# Side-chain swaps in a minibinder against a CBS domain protein

Target, a CBS domain-containing protein from Bacteroidota: MIAEELINQMIPPLKVSDSAEKAKKWMEEFRLTQLPVVENNNFLGFLEEQALYEKDDFSGPISNIRLVNKELVVKPSSHFYDVIKLASKNKLQIVPVVSDDSKFVGVISVNETSFAMAQMFATQGPGGIIVLSMQDKDYSLSQISRLVEANDAKILSSFVSNDELDPNKIKLTLKLNRTDLTRIIATFERYDYKIIANFQENELTSHDKERLDLLFKYLNI

Starting binder, 65 residues: SSESERLRRELLERLHSAASNIAQAAMERGLIDPEEKFDLQSELMDVIFEIIEELDRAEEAAEGS

Predicted structure:
């Protein structure tokens, strides 16, 4: 997924000639504390709620209010990873998309990217999840994949995350195409891999949402 | 009421999506320049907010009767 595909078309930019009152109304209706400001197709930065309320007169134009973070943009061809990286590092609710010729294309609403994450992690199909813990130096996806495939299974998605308590350890999360993980778990244990969590598909009915929420907790999202 | 607020929010989302679709369609059919798409969309949203504010005032007046 690239940034151009993720643009939220319902959030147009503000202009510098728009009133502070209009900006306040839009922040309330979109439930945002930041909005993009554009003039002549050039992204000028974010109008933040705090800067808005430092003024006494909401009838005046936005041009009288300081804008910030003009540099916090992605290109239309930027990967979704770059979008999430920028947003999480800078606590953005929206990510402006600006073309190579400095023209504003639109914004990505961070809250509405959950479908992109679900697709990227292959969470919408059936299959179990295993979380392994290991030393960073012991990580070999090729070996882990071989053990999974030796048990007639395939990895649908995998990702590495850091262990917050031990900088020399990683966590590897695997989404598999099998719901019964018994043989795969036994194989990992035989090869001295540490399994810190597994999620098998027993009653995949009303609890799928709760399992997804737990997975997102492990991702620190 | 919380149901009334949910329905109002759903209506606004549908109207905002419609404004975006209208501006996009106008641009794709050559009725406006690409640089005018966001301006048209913003104008439509201003109308939507005005209508919603009028409906809110009318509802408040009806509750007083």
């Amino acid at each position: 997924m690239i940034a151009e595909e993720l643009i939220n078309q319902m959030i147009p930019p503000l202009k510098v000639s728009d009133s502070a009152e209009k900006a306040k109304k839009w922040m309330e209706e979109f439930r945002l504390t930041q909005l993009p400001v554009v003039e002549n197709n050039n992204f000028l930065g974010f109008l933040e709620e705090q800067a808005l309320y430092e003024k006494d007169d909401f009838s005046g134009p936005i041009s009288n209010i300081r804008l910030v973070n003009k540099e916090l943009v992605v290109k239309p061809s930027s990967h979704f990873y770059d979008v999430i990286k920028l947003a999480s590092k800078n606590k953005l609710q929206i990510v402006p998309v600006v073309s190579d010729d400095s023209k504003f294309v639109g914004v990505i609403s961070v809250n509405e990217t959950s479908f992109a994450m679900a697709q990227m992690f292959a969470t919408q199909g059936p299959g179990g999840i295993i979380v392994l813990s290991m030393q960073d130096k012991d990580y070999s996806l090729s070996q882990i994949s071989r053990l999974v495939e030796a048990n007639d299974a395939k990895i649908l998605s995998s990702f590495v995350s850091n262990d917050e308590l031990d900088p020399n350890k990683i966590k590897l999360t695997l989404k598999l195409n099998r719901t019964d993980l018994t043989r795969i778990i036994a194989t990992f244990e035989r090869y001295d891999y540490k399994i810190i969590a597994n999620f098998q598909e027993n009653e995949l009915t009303s609890h799928d949402k709760e399992r997804l929420d737990l997975l997102f907790k492990y991702l620190n999202i | 009421s919380s149901e009334s607020e949910r329905l109002r929010r759903e209506l606004l989302e549908r109207l905002h999506s419609a404004a975006s679709n209208i501006a996009q369609a106008a641009m794709e059919r050559g009725l406006i320049d690409p640089e005018e798409k966001f301006d048209l969309q913003s104008e439509l949203m201003d109308v939507i907010f005005e209508i919603i504010e009028e409906l809110d005032r009318a509802e408040e007046a009806a509750e007083g009767s």

The binder lays two helices across the site. There, target Met10, Pro12, Pro13, Trp26, Phe30, Phe104 and Val105 offer nonpolar surface, bordered by the target's charged Lys15, Lys22, Lys25 and Glu29.

All structures and effects on binding described here are computational predictions, not laboratory measurements. Each design is built on and compared with the best so far, called the parent, and only an improvement replaces it.

## Pro34→Arg

Pro34, in binder helix 2, has no lasting contact with the target. In terms of predicted binding, Pro34→Arg is a large improvement over the parent. Arg34 rests against target Val105, probably because its long side chain spans a gap that proline cannot. This design becomes the parent.

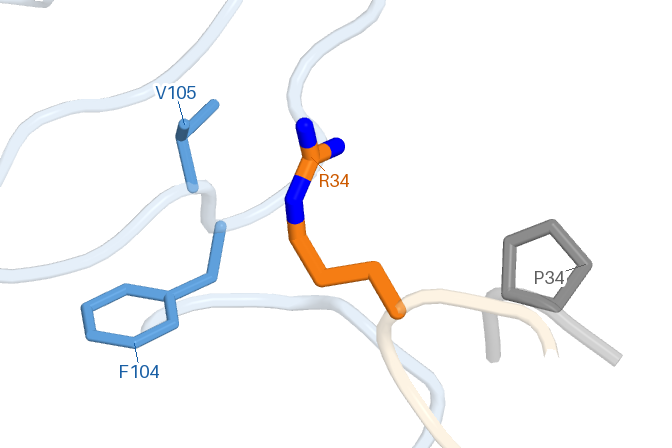
Pro34→Arg beside target Phe104 and Val105, with the old side chain gray, the new one orange and target residues blue. Each close-up shows one of several predicted models, with close polar atoms joined by dashes; some don't hold up in repeat predictions, and the text doesn't count them.

## Ser20→Ala and Glu53→Asp

Binder Ser20 touches target Met10 and hydrogen-bonds to the backbone of target Gln9, while Glu53 forms a salt bridge with target Lys25. Introducing both swaps raises the predicted affinity. Ala20 loses the hydrogen bond but stays against target Met10, and Asp53 keeps the bridge, so the contacts do not explain the gain. Both swaps are carried forward.

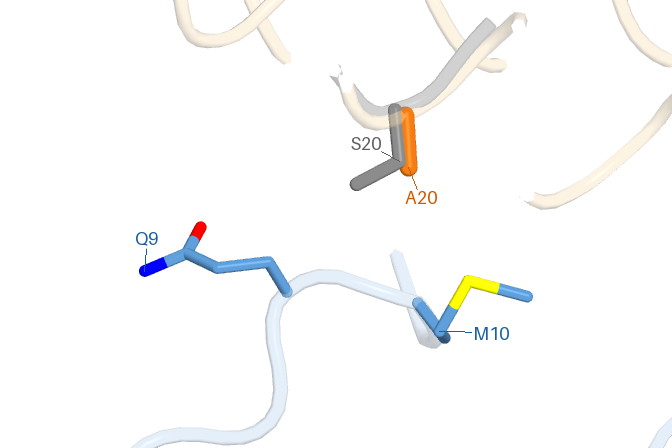
Ser20→Ala beside target Gln9 and Met10.

## Glu13→Tyr and Phe49→Ile

Binder Glu13 grazes target Met10 and Glu29, and Phe49 lies against target Lys25, Trp26 and Glu29. The modelled interaction loses strength against the parent. Tyr13 settles on target Met10, but Ile49 hardly reaches the ring's former partners. That lost packing may be the cost, though neither swap is tested alone.

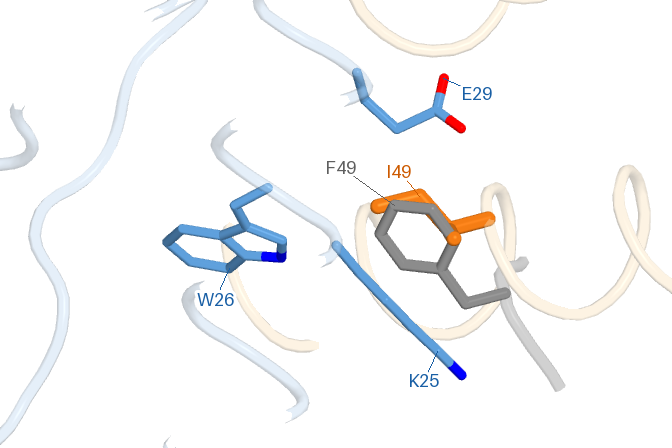
Phe49→Ile beside target Lys25, Trp26 and Glu29.

## Gln24→Arg

Gln24, in binder helix 1, only brushes target Gln9. The variant's affinity is estimated to be close to that of the parent. Arg24 is just as peripheral, which probably explains the tolerance, although binder Lys37 loses its hydrogen bond to target Gln9.

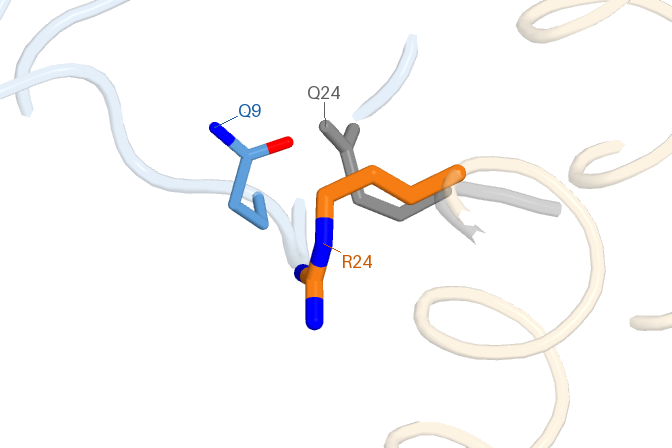
Gln24→Arg beside target Gln9.

## Phe38→Leu and Asp39→Glu

Binder Phe38 nestles among target Pro12, Pro13, Phe104 and Val105, and Asp39 pairs with target Lys15. For predicted binding, these swaps are a large step backward. The binder can no longer be placed reliably on the target. Leucine may underfill the ring's space, or the longer glutamate may fit poorly beside the lysine.

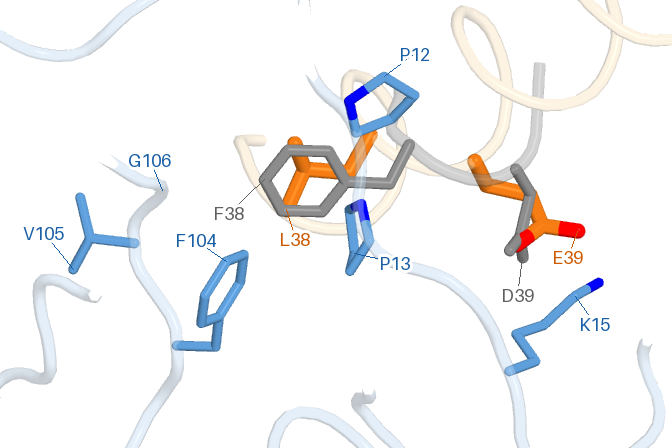
Phe38→Leu and Asp39→Glu with target Pro12, Pro13, Lys15, Phe104 and Val105.

## Glu35→Tyr and Phe49→Gln

Binder Glu35 leans on target Asn41, while Phe49 covers target Lys25, Trp26 and Glu29. Introducing these swaps leaves the expected affinity about the same. Tyr35 still meets target Asn41, and Gln49 retains only target Lys25. The ring at 49 thus seems dispensable here, perhaps offset by Tyr35 or by a new hydrogen bond from binder His16 to target Glu29.

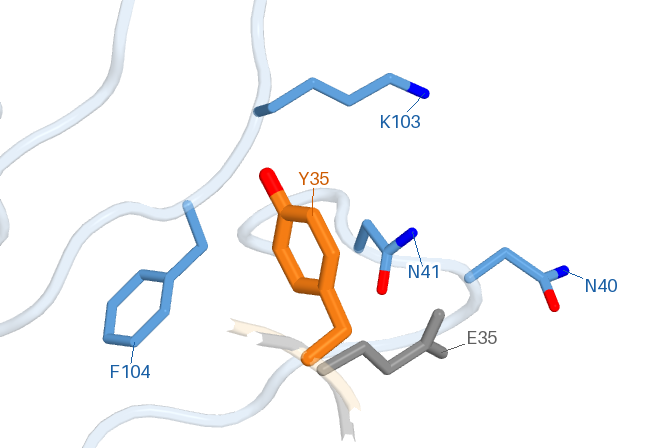
Glu35→Tyr near target Asn40, Asn41, Lys103 and Phe104.

## Phe38→Lys and Ser42→Asp

Binder Phe38 occupies its nonpolar patch, and Ser42 hydrogen-bonds to target Lys22 while touching target Trp26. The computed interaction loses much of the parent's strength. No dependable binding arrangement emerges. Placing charges against nonpolar surface is a likely cause, since charged groups are costly to strip of water.

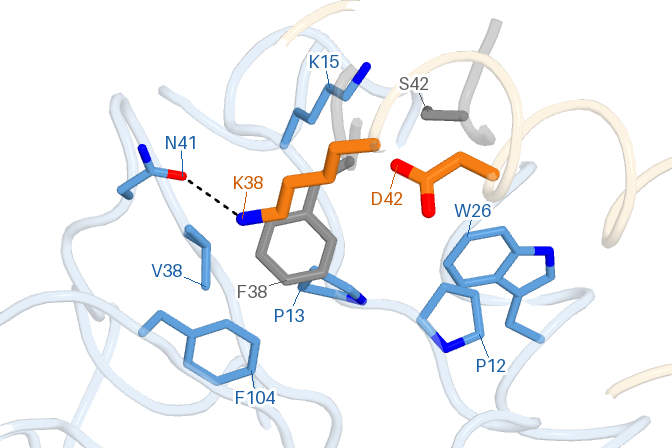
Phe38→Lys and Ser42→Asp with target Pro12, Pro13, Lys15, Trp26 and Phe104.

## Ser42→Gln

Binder Ser42, next to target Lys22 and Trp26, now changes alone. The variant's affinity is estimated to be lower than the parent's. Gln42 keeps both contacts and adds a hydrogen bond to the backbone of target Pro13. The contacts do not account for the loss; the position may simply suit a small side chain.

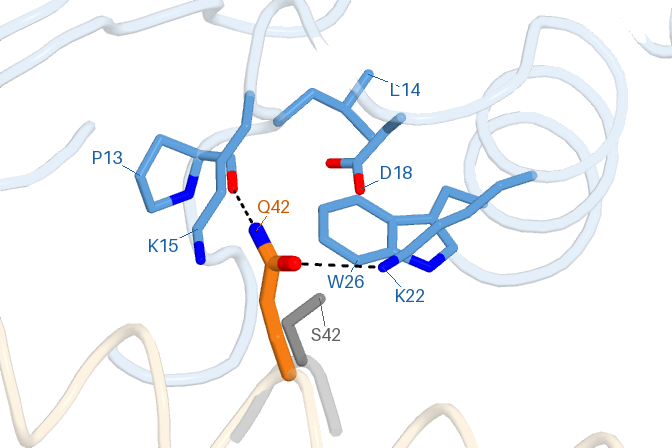
Ser42→Gln among target Pro13, Lys15, Asp18, Lys22 and Trp26.

## Lys37→Tyr and Phe49→Tyr

Binder Lys37 hydrogen-bonds to target Gln9, and Phe49 sits on the target helix bearing Trp26. In terms of modelled binding, the pair is a major setback. Tyr49 keeps the ring's contacts, but Tyr37 only skims target Gln9, and binder Phe38 slips off target Pro12. Those losses may be responsible, though the added hydroxyl at 49 could also contribute.

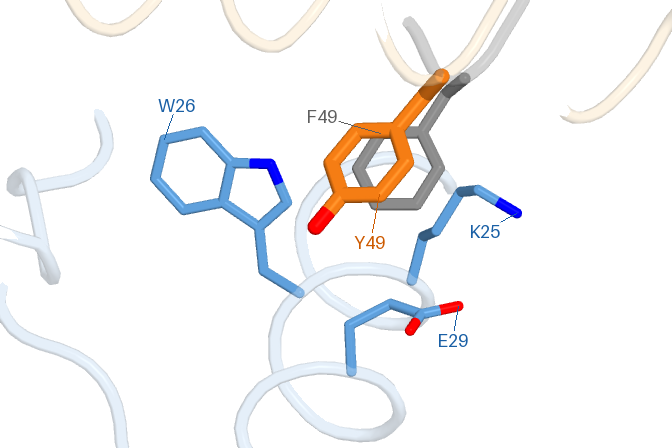
Phe49→Tyr beside target Lys25, Trp26 and Glu29.

## Gln41→Ser and Asp53→Glu

Binder Gln41 hydrogen-bonds to the target backbone at Gln9 and Met10 and touches target Pro12; Asp53 pairs with target Lys25. Introducing these swaps sharply lowers the predicted affinity. Glu53 keeps the salt bridge, but Ser41 retains only target Pro12, and packing thins at binder Ser17, Phe38 and Phe49. Serine is probably too short, although undoing the earlier swap at 53 may also matter.

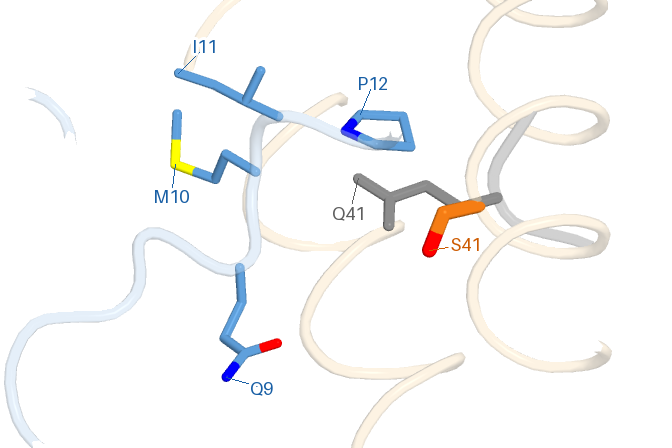
Gln41→Ser beside target Gln9, Met10, Ile11 and Pro12.

## Glu13→Thr and Met45→Gln

Binder Glu13 lies at the fringe of target Met10 and Glu29, whereas Met45 presses on target Pro12, Trp26 and Phe30. The modelled interaction is far weaker than the parent's. Thr13 remains marginal. Gln45 hydrogen-bonds to the backbone of target Met10 but leaves both aromatic rings, plausibly a poor trade.

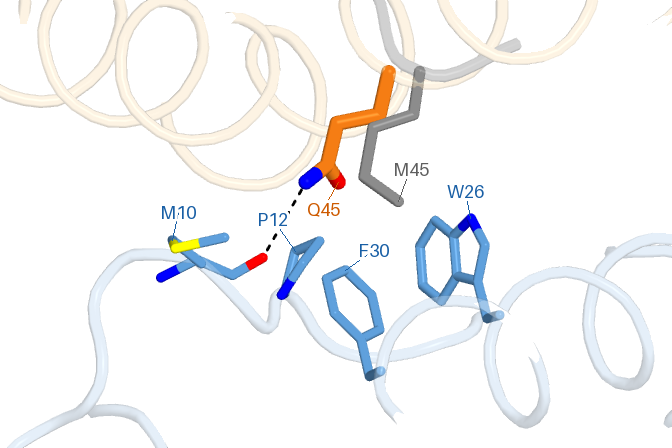
Met45→Gln among target Met10, Pro12, Trp26 and Phe30.

## Asp39→Ala and Asp46→Leu

These binder aspartates form salt bridges with target Lys15 and Lys22, respectively. The variant's affinity is estimated to be far below the parent's. Its position on the target is uncertain. Neither new side chain can pair with lysine, suggesting that at least one bridge is important.

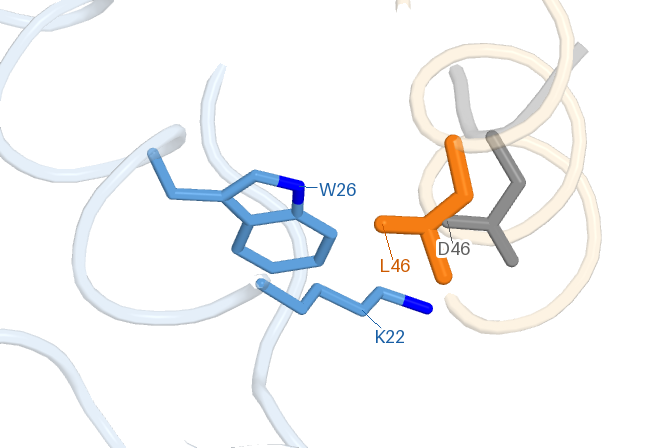
Asp46→Leu near target Lys22 and Trp26, with the variant superimposed on the parent's pose.

## Glu13→Ile and Arg34→Val

Binder Glu13 makes glancing contact with target Met10 and Glu29, and Arg34 rests on target Val105. For predicted binding, this pair is a step backward. Ile13 only grazes target Met10, which binder Ser17 and Ala20 no longer cover. Val34 leaves target Val105 and merely brushes target Asn41, consistent with a need for reach at 34.

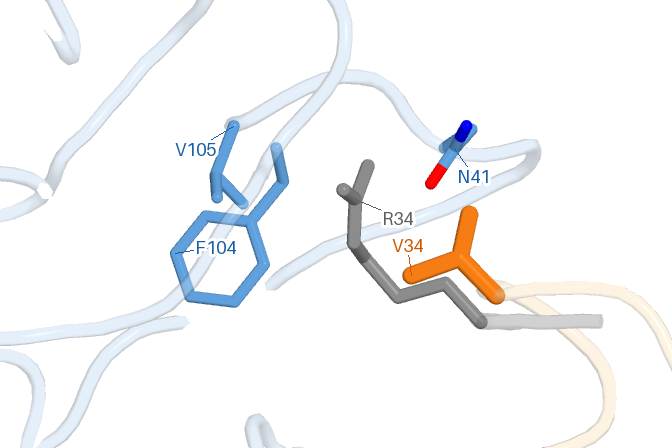
Arg34→Val near target Asn41, Phe104 and Val105.

## His16→Lys and Ser42→Tyr

Binder His16 lies against target Glu29, and Ser42 meets target Lys22 and Trp26. Introducing both swaps greatly lowers the expected affinity. The modelled complex is too uncertain to assign contacts. Crowding at 42 would fit the glutamine result, but Lys16 may share the blame.

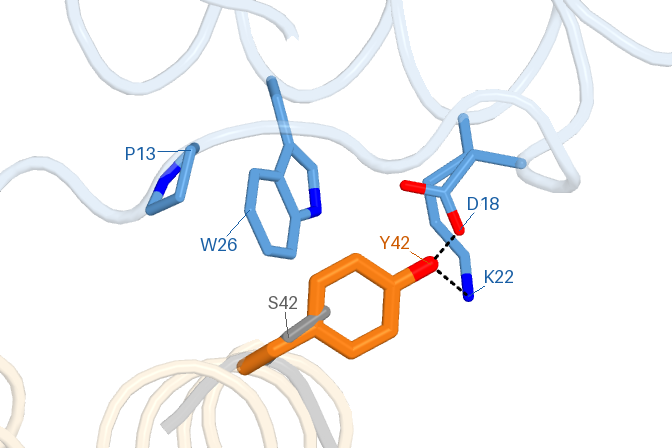
Ser42→Tyr among target Pro13, Asp18, Lys22 and Trp26.

## Leu12→Lys and Gln41→Leu

Binder Leu12 scarcely reaches target Glu29, while Gln41 bonds to the target backbone near Pro12. The computed interaction keeps roughly the parent's strength. Lys12 forms a salt bridge with target Glu29, Leu41 lies against target Met10 and Pro12, and binder His16 shifts to target Met10 and Phe30. These gains may balance the lost glutamine hydrogen bonds.

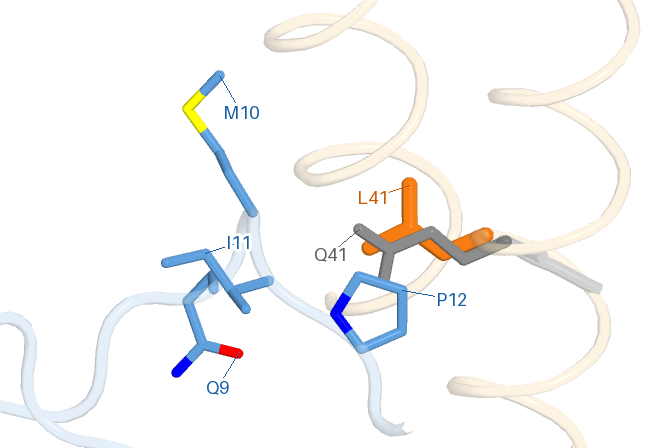
Gln41→Leu beside target Gln9, Met10, Ile11 and Pro12.

## His16→Leu and Met45→Tyr

Binder His16 touches target Glu29, and Met45 contacts target Pro12, Trp26 and Phe30. The variant's affinity is estimated to be higher than the parent's. Both new residues keep those partners, and Tyr45 adds a hydrogen bond to the backbone of target Met10. Tyrosine may help by combining packing with a polar anchor, though its effect cannot be separated from that of Leu16. This design becomes the parent.

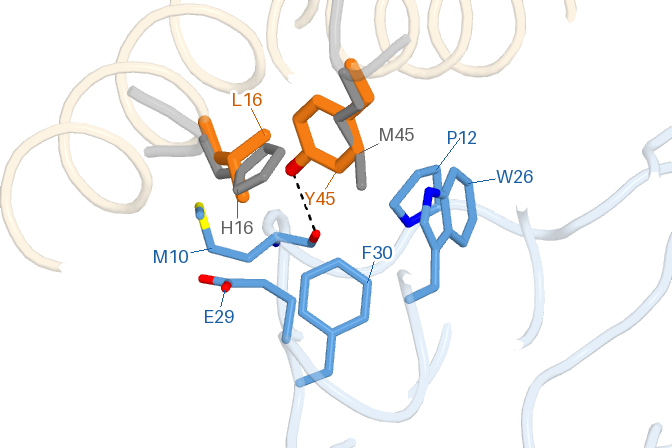
Met45→Tyr and His16→Leu with target Met10, Pro12, Trp26, Glu29 and Phe30.

## Ser42→Tyr and Tyr45→Ile

Binder Ser42 contacts target Lys22 and Trp26, and Tyr45 engages target Met10, Pro12, Trp26 and Phe30. In terms of predicted binding, these swaps are a large step backward. Tyr42 gains contact with target Lys15 and Asp18, and its hydrogen bond goes to that aspartate instead of target Lys22. Ile45 loses target Phe30 and the backbone bond. Excess bulk at 42 and short reach at 45 are both plausible causes.

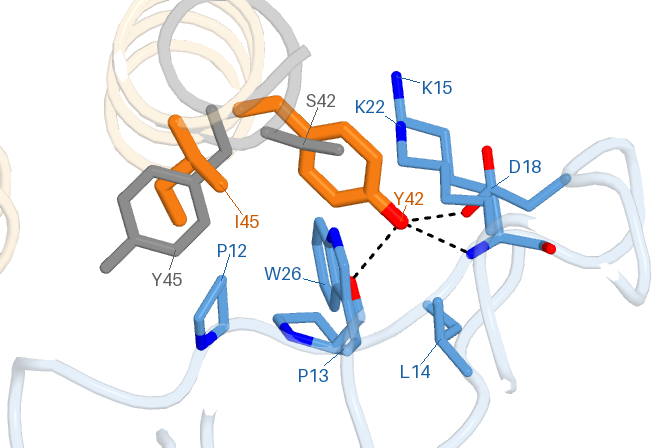
Ser42→Tyr and Tyr45→Ile with target Pro12, Lys15, Asp18, Lys22 and Trp26.

## The best design and what the target favors

The best design carries His16→Leu, Ser20→Ala, Pro34→Arg, Met45→Tyr and Glu53→Asp. Its interface is modelled with confidence, and it is predicted to bind far better than the start.

Its sequence: SSESERLRRELLERLLSAAANIAQAAMERGLIDREEKFDLQSELYDVIFEIIDELDRAEEAAEGS

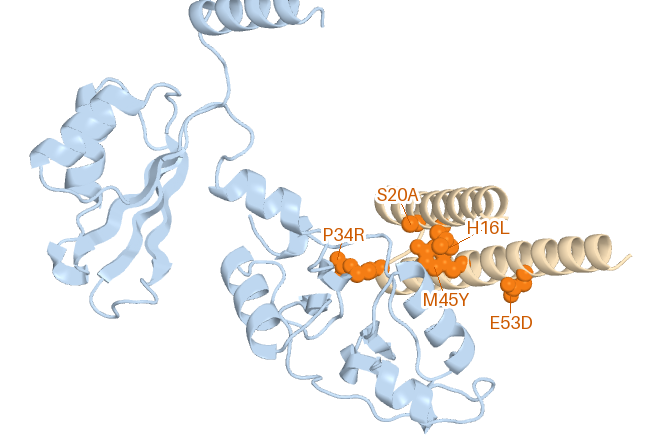
The final complex, with the target pale blue, the binder pale orange and side chains that differ from the start as orange spheres.

The predictions favor an interface carried by binder helix 2. At its core, Phe38 covers target Pro12, Pro13, Phe104 and Val105, while a large, mostly nonpolar residue at 45, such as tyrosine, reaches target Trp26 and Phe30. Between them, position 42 does best as a small serine. Arg34 extends the interface to target Val105 and is the only gain traced to a single swap.

Around this core, the predictions favor acidic binder residues at 39, 46 and 53, facing target Lys15, Lys22 and Lys25, with binder Lys37 and Gln41 hydrogen-bonding to the target loop at Gln9. Binder position 24 tolerates arginine, while Leu41 and Gln49 are each tolerated alongside another swap.

The predictions disfavor enlarging binder residue 42. On the less direct evidence of paired swaps, they also argue against removing the ring at 38, shortening 34 or 41 substantially, withdrawing 45 from target Phe30, and neutralizing 39 and 46 together.